# Side chains at the interface of a nanobody and acyl carrier protein

The surface this nanobody covers on acyl carrier protein is made up mostly of loops, with a short strand near the N-terminus and a few helical residues. All structures and outcomes here are computed, and none has been tested in the laboratory.

Target sequence: MSETDVVVSPAEIPDLVCTLVRLVAPQKVDKVTPDLRLIGDLGFHSLALAELGFTIEDLFKLEAMTPEVAMSLERVEDIVRLIGGHVEDGSISLPDTFEVNSICARYGASWPAQG

Starting nanobody: QVQLQESGGGLVQPGGSLRLSCAASGSVSSILSMGWYRQAPGKQREQVATIFRRGRTDYADSVKGRFTISRDNAKNTVYLQMNSLKPEDTAVYYCNAKARAGGDEPLRSWGQGTQVTVSS

Predicted complex (target, then binder):
């Protein structure tokens, strides 16, 4: 057993989601916080929203979101709540750090961020 | 913490079928999900199928309709039924489980892998 096999904890979901949003966002900001709006604050357009949706669905193994669900996700925190709900009801399990970093590597990044 | 024992791999012709099994032992009451990943030479390890605690399943697009994951809770065993096998399914298949390891933080365990080769 190694440190790279550690599974993301529920308390880490907000930081992980903020990191993924920062990596995909058209508007590059120093810090993404859960209260930021995807379109109004981070500049997400249709193509970037699709990329974010695919990334979230792929990493968390979610069923494909309907357009209606996807459009209801106004702020970063809405994504956090969606994921937390699926974890709580047992329909998904959280990724491990290997899975997270396979995704982050597409953007030249890692998680947790090196501090 | 959770030990995984895989079986069922082998050599099969295109169009054939195989059934993989993976039995879990150890701290099995804390399993959150089980599943299968595969790795072909020169490629990254990829998810094939996962079954979650409440029974929902998730599959890679490339195997949907051909592979089926199922679980026998009494035996703590998952199965991967692989039908209509293609040469591109050739890979080492790894069973994995995510389980709590005595603390609150879950850990992922891997099996040793079993070779599946689809060739004439």
């Amino acid at each position: 057993m190694s440190e790279t096999d550690v599974v993301v904890s529920p308390a880490e979901i907000p930081d992980l989601v903020c990191t993924l949003v920062r990596l995909v966002a058209p508007q590059k900001v120093d810090k993404v916080t859960p209260d930021l709006r995807l379109i109004g604050d981070l500049g997400f357009h249709s193509l970037a929203l699709a990329e974010l949706g695919f990334t979230i669905e792929d990493l968390f193994k979610l069923e494909a979101m309907t357009p209606e669900v996807a459009m209801s996700l106004e702020r970063v925190e809405d994504i956090v709540r969606l994921i937390g709900g699926h974890v709580e009801d047992g329909s998904i399990s959280l990724p491990d750090t290997f899975e997270v970093n396979s995704i982050c590597a597409r953007y030249g990044a890692s998680w947790p961020a090196q501090g | 913490q959770v030990q995984l024992q895989e079986s069922g791999g082998g050599l099969v012709q295109p169009g054939g079928s195989l059934r993989l099994s993976c039995a879990a032992s150890g701290s099995v009451s804390s399993i959150l999900s089980m599943g299968w990943y595969r790795q072909a030479p020169g490629k990254q390890r990829e998810q094939v199928a996962t079954i979650f605690r409440r029974g929902r399943t998730d599959y890679a697009d490339s195997v949907k309709g051909r592979f089926t994951i199922s679980r026998d809770n009494a035996k703590n065993t998952v199965y991967l039924q692989m039908n209509s096998l293609k040469p591109e399914d050739t890979a080492v298949y790894y069973c994995n489980a995510k389980a709590r390891a005595g603390g609150d933080e879950p850990l992922r365990s891997w099996g040793q892998g079993t070779q599946v080769t689809v060739s004439s």

Numbering runs sequentially along each chain, rather than by an antibody scheme. Replacements are always in the nanobody, and each variant is built on and compared with the current lead. The first lead is the starting design, for which no reliable bound arrangement is predicted.

## 1. Asp58Asn + Glu105Arg

Problem: What happens when Asp58Asn in CDR2 and Glu105Arg in CDR3 remove two negative charges?

Solution: Predicted affinity is much higher, and this variant becomes the current lead. Asn58 rests against target Lys61 and hydrogen-bonds to its backbone, while Arg105 lies against target Val6 and forms a salt bridge with Glu12. Shedding acids plausibly suits this acidic target, though neither replacement can be credited alone.

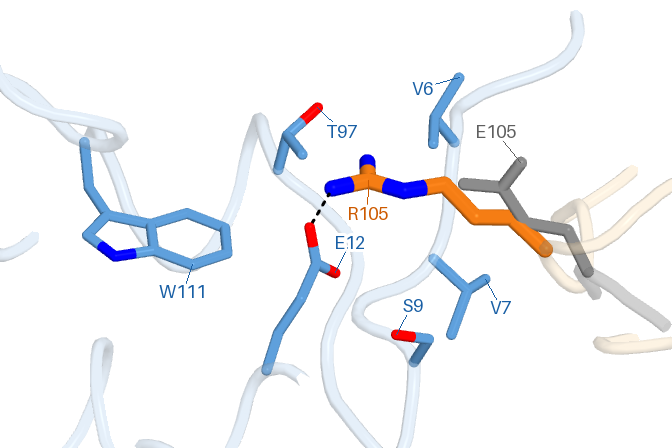
Glu105Arg near target Val6, Val7 and Glu12, with the old side chain gray, the new one orange and target residues blue. Throughout, dashed lines are the polar contacts of just the one model drawn; the text follows the consensus of the predictions, so the two can differ.

## 2. Arg105Tyr

Problem: How does an aromatic ring fare in CDR3, with Arg105Tyr?

Solution: Predicted affinity is much lower, and the complex no longer has a trustworthy pose. Tyrosine cannot reproduce the salt bridge to target Glu12, which may anchor the loop at this stage. Arg105 stays.

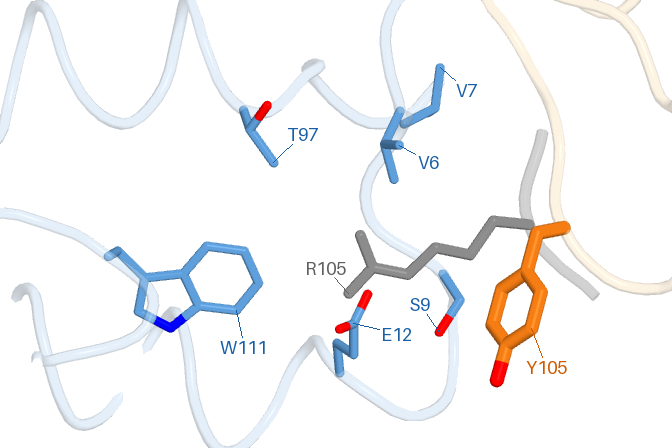
Arg105Tyr with target Val6, Ser9 and Glu12.

## 3. Leu107Ile

Problem: What comes of shifting a side-chain branch in CDR3 through Leu107Ile?

Solution: Predicted affinity is essentially unchanged. Leucine touches target Val6, whereas isoleucine touches Thr4, apparently trading one small hydrophobic contact for another. The lead keeps Leu107.

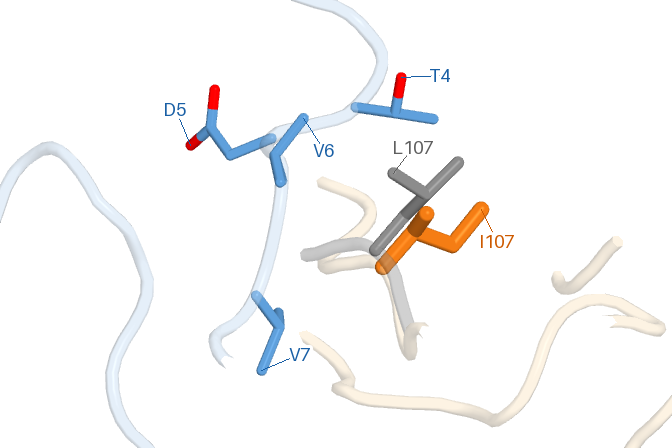
Leu107Ile beside target Thr4, Asp5, Val6 and Val7.

## 4. Pro106Arg

Problem: What does Pro106Arg, a flexible cation in place of a rigid ring, do in CDR3?

Solution: It gives a much higher predicted affinity and is carried forward. Like proline, Arg106 lies against target Val7 and keeps a backbone hydrogen bond with it, but it also reaches Pro10. That reach, perhaps helped by the added charge, seems to outweigh a cost: nanobody Arg105 loses its contacts with Val6 and Glu12.

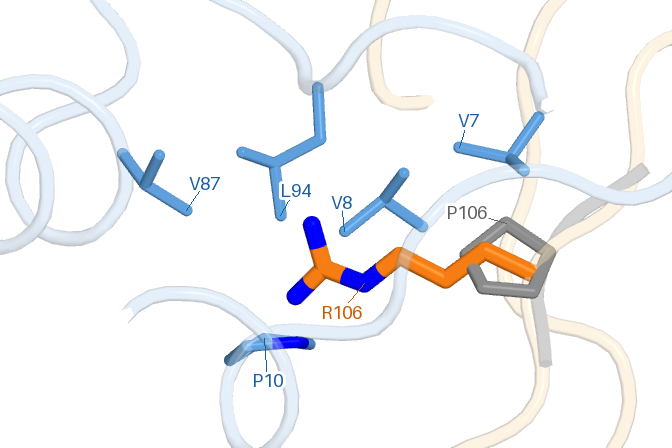
Pro106Arg among target Val7, Pro10 and Leu94.

## 5. Ser33Gly

Problem: What follows when Ser33Gly removes a small CDR1 side chain?

Solution: The predicted affinity is lower, so serine stays. Ser33 hydrogen-bonds to target Ser93, while glycine makes no lasting contact. The missing bond is the likely cause, although glycine may also loosen the loop.

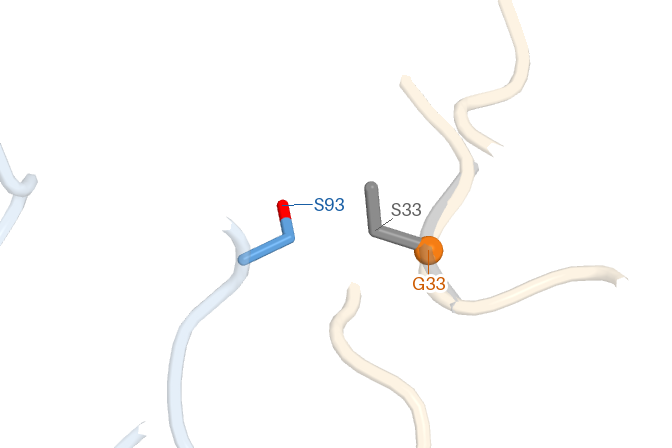
Ser33Gly opposite target Ser93.

## 6. Phe52Tyr + Arg108Lys

Problem: How do the conservative replacements Phe52Tyr in CDR2 and Arg108Lys in CDR3 perform?

Solution: Together they give a much lower predicted affinity, and neither is kept. Tyr52 still covers target Ser91, Ile92 and Ser93 but loses phenylalanine's contact with Lys61. Lys108 retains the backbone bond to target Asp5 and the salt bridges to Asp96 and Glu99. These modest shifts do not readily explain so large a drop.

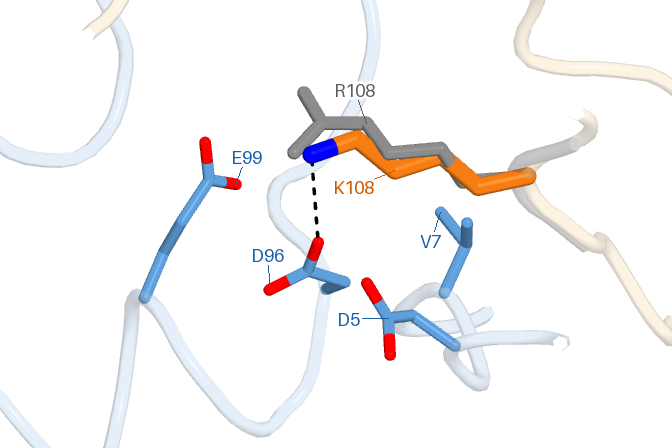
Arg108Lys with target Asp5, Asp96 and Glu99.

## 7. Leu107Met + Arg108Lys

Problem: What if Leu107Met + Arg108Lys alters two adjacent CDR3 residues?

Solution: Much lower predicted affinity results, with no dependable pose, and the lead stands. Leu107 normally touches target Val6, and Arg108 pairs with Asp96 and Glu99. Lys108 features in both this loss and the last, hinting that arginine's broad guanidinium group matters, but it is never tested alone.

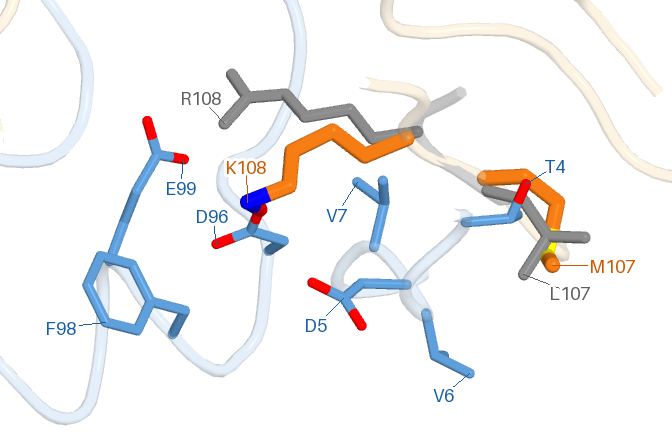
Leu107Met + Arg108Lys near target Val6, Asp96 and Glu99.

## 8. Phe52Ile

Problem: How does a branched aliphatic side chain compare with a ring in CDR2, in Phe52Ile?

Solution: Predicted affinity is far lower, and the binding arrangement becomes uncertain. The flat ring of Phe52 spans target Lys61 and Ser91 through Ser93, a surface that the smaller isoleucine probably cannot cover. Phenylalanine remains.

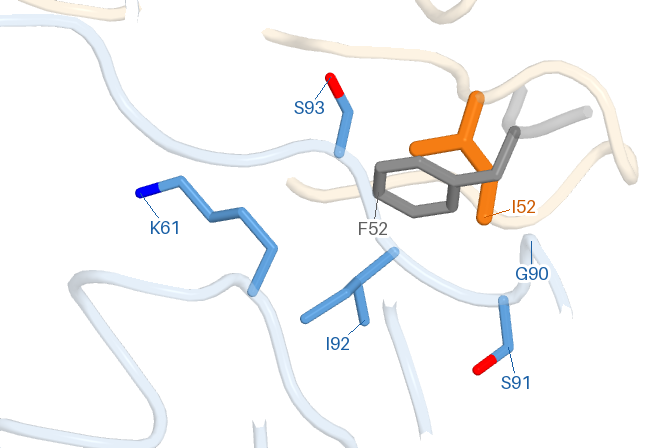
Phe52Ile facing target Lys61, Ser91, Ile92 and Ser93.

## 9. Arg56Lys

Problem: What is the effect of exchanging one CDR2 cation for another with Arg56Lys?

Solution: Lysine gives a lower predicted affinity and is dropped. Arg56 forms a salt bridge with target Glu63 and hydrogen-bonds to the backbones of Lys61 and Ser91, whereas Lys56 merely touches Glu63 and Ser91. Nanobody Arg54 gains contacts with target Asp89 and Ser91, but these apparently cannot replace arginine's network.

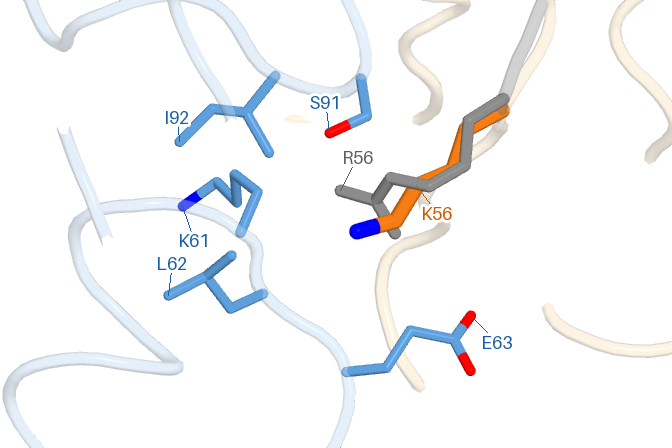
Arg56Lys with target Lys61, Glu63 and Ser91.

## 10. Phe52Tyr + Asn58Trp + Lys98Leu + Arg108Tyr

Problem: What do Phe52Tyr + Asn58Trp in CDR2 and Lys98Leu + Arg108Tyr in CDR3 do together?

Solution: Predicted affinity ends up much lower, without a credible pose, and all are discarded. Tyrosine cannot make the salt bridges of Arg108, and bulky tryptophan may not fit where Asn58 bonds to target Lys61 and Glu63. The individual effects cannot be separated.

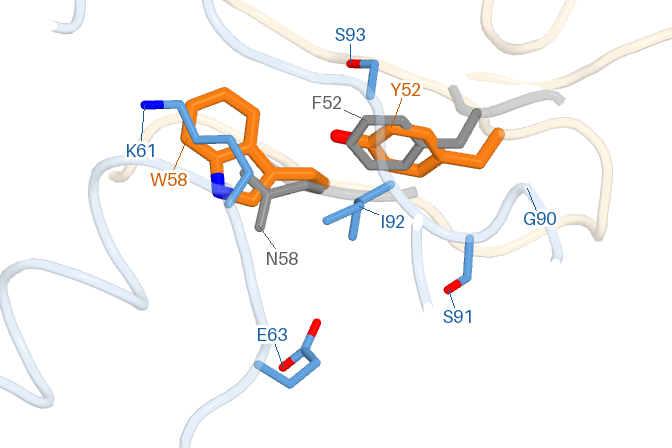
Phe52Tyr + Asn58Trp near target Lys61, Glu63 and Ser93.

## 11. Leu107Asp + Ser109Gly

Problem: How does CDR3 respond to an acid and a glycine, in Leu107Asp + Ser109Gly?

Solution: Its predicted affinity is much lower, and no pose is reliable, so the lead is unchanged. Ser109 only grazes target Glu3 and Thr4, but Leu107 sits against Val6. A carboxylate probably suits that hydrophobic spot on an acidic strand poorly, and glycine may add unhelpful flexibility.

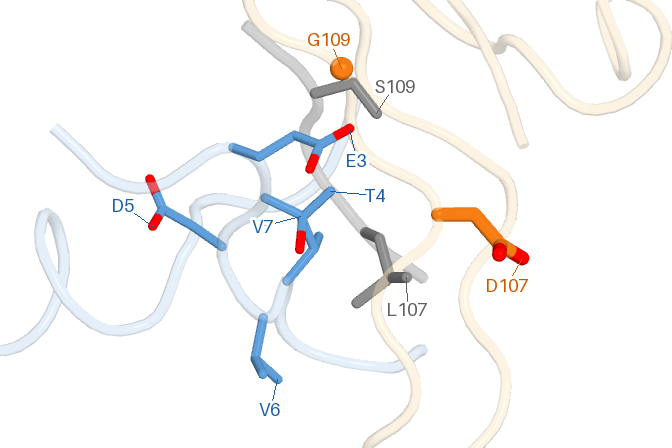
Leu107Asp + Ser109Gly, laid onto the earlier design's pose, beside target Glu3, Thr4 and Val6.

## 12. Arg53Tyr + Arg54Lys + Arg106Ser + Leu107Ser

Problem: What results from Arg53Tyr + Arg54Lys in CDR2 with Arg106Ser + Leu107Ser in CDR3?

Solution: A much lower predicted affinity and an uncertain pose rule this variant out. In the lead, the CDR2 arginines bond to the target backbone from Glu88 to Gly90, while the CDR3 pair covers Val6, Val7 and Pro10. Serines are probably too short for that job, but either loop could be responsible.

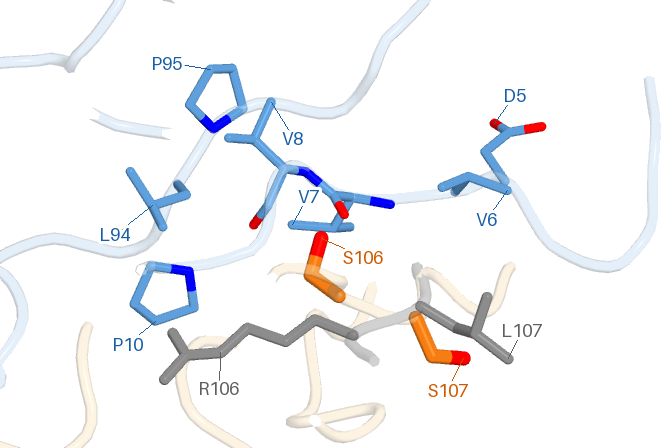
Arg106Ser + Leu107Ser, laid onto the earlier design's pose, near target Val6, Val7 and Pro10.

## 13. Arg53Lys + Asp104Gly

Problem: Where does Arg53Lys in CDR2, paired with Asp104Gly in CDR3, leave the design?

Solution: Predicted affinity is much lower, so both are set aside. Arg53 bonds to the backbones of target Glu88 and Gly90, whereas lysine only brushes Gly90. Residue 104 hardly meets the target in either form, which points to the lost bonds, though glycine could also reshape CDR3.

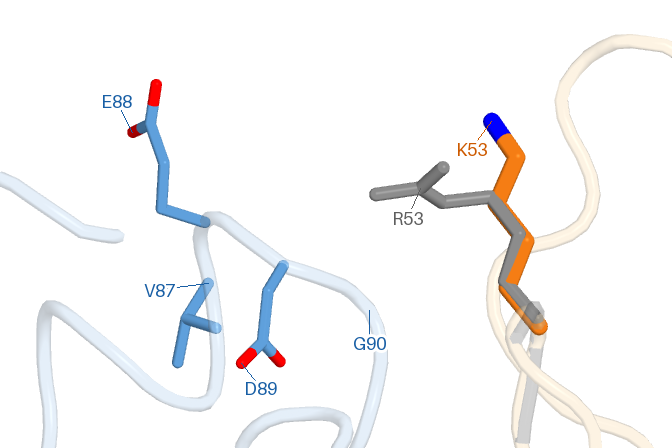
Arg53Lys beside target Glu88, Asp89 and Gly90.

## 14. Val28Thr + Arg54Gly + Lys98Val + Ala99His

Problem: What happens with Val28Thr in CDR1, Arg54Gly in CDR2 and Lys98Val + Ala99His in CDR3?

Solution: Predicted affinity is higher, making this the current lead. Val98 gives up lysine's bond to the target Leu94 backbone, but fits against Val7 and Ser93 and removes a positive charge close to target Lys61. Gly54 loses arginine's bond to Asp89 yet keeps the backbone bond with Gly90. Residues 28 and 99 make no steady contact, while nanobody Tyr37 and Arg56 gain packing against target Glu99 and Ser91, respectively. Relieved repulsion may contribute, but no replacement is isolated.

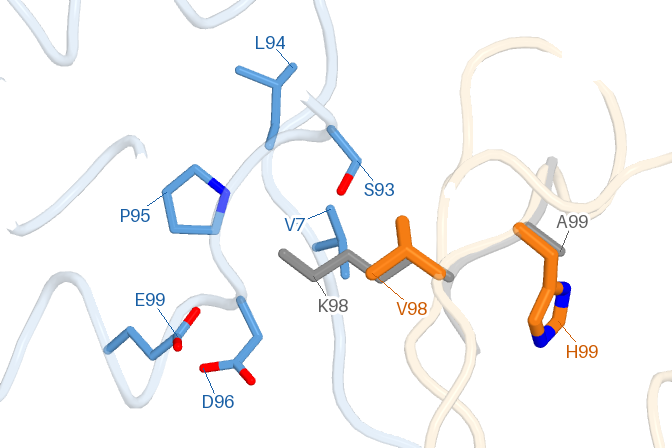
Lys98Val + Ala99His near target Val7, Ser93 and Leu94.

## 15. Val98Tyr + Arg106Ile

Problem: How does the CDR3 combination Val98Tyr + Arg106Ile compare?

Solution: It has lower predicted affinity and is not adopted. Tyr98 adds packing and a hydrogen bond at target Leu94, but Ile106 leaves Val7 and Pro10 for Leu94. Elsewhere, nanobody Ser33, Tyr37 and Phe52 each lose a contact as others appear, suggesting that the binder shifts to a less favorable position.

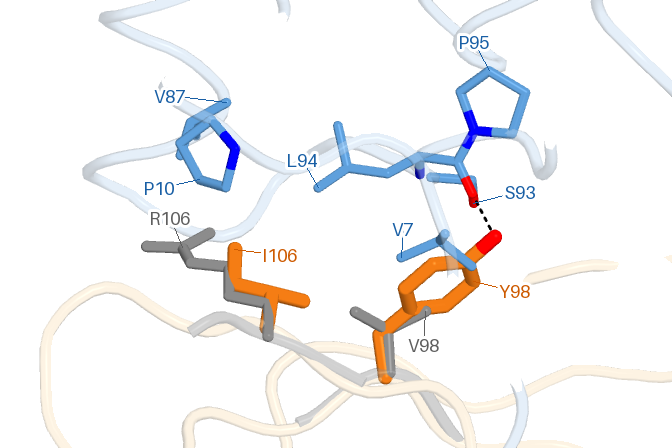
Val98Tyr + Arg106Ile, with the old binder laid onto the new pose, near target Val7, Pro10 and Leu94.

## 16. Arg106Thr + Leu107Gln

Problem: What do neutral polar residues bring to CDR3 in Arg106Thr + Leu107Gln?

Solution: The pair yields lower predicted affinity, and the lead holds. Thr106 keeps both contacts with target Val7 but misses Pro10, Gln107 touches Thr4 instead of Val6, and nanobody Asn58 loses its bond to target Glu63. This fits a preference for reach at 106 and hydrophobicity at 107, without separating them.

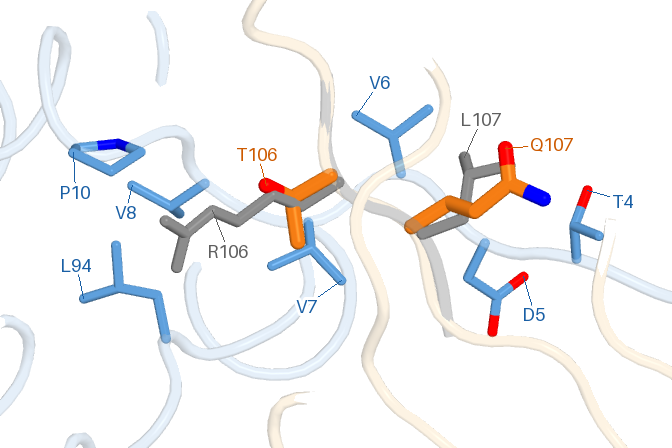
Arg106Thr + Leu107Gln beside target Thr4, Val6, Val7 and Pro10.

## The resulting design

Variant 14 is the best overall, with a confidently modelled interface and much higher predicted affinity than the start. It carries Val28Thr + Arg54Gly + Asp58Asn + Lys98Val + Ala99His + Glu105Arg + Pro106Arg.

Final nanobody: QVQLQESGGGLVQPGGSLRLSCAASGSTSSILSMGWYRQAPGKQREQVATIFRGGRTNYADSVKGRFTISRDNAKNTVYLQMNSLKPEDTAVYYCNAVHRAGGDRRLRSWGQGTQVTVSS

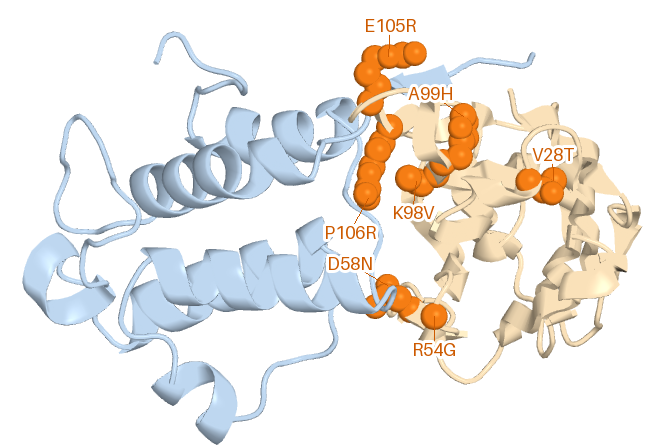
The final complex, with the target pale blue, the nanobody pale orange and side chains that differ from the start as orange spheres.

## What this target wants from a binder

Along the target's N-terminal stretch, the predictions favor backbone pairing by nanobody Arg106, Arg108 and Trp110 with Val7, Asp5 and Glu3, respectively. They also favor arginine at 106 to reach target Pro10, leucine or isoleucine at 107, and arginine at 108 facing target Asp96 and Glu99. Valine suits position 98, though that evidence comes from combined replacements.

Across the target's loops, they favor Phe52 over Lys61 and Ser91 through Ser93, the hydroxyl of Ser33 at Ser93, and Arg56 and Asn58 bonding around Lys61 and Glu63. Untested framework residues add support, including a salt bridge from Arg45 to target Glu3.

The predictions argue against losing the ring at 52, the hydroxyl at 33 or the arginine at 56. Less directly, they disfavor lysine at 53 or 108, polar residues at 107, and acids facing this already acidic surface. Positive charge appears most useful where the side chain's shape and bonding also fit.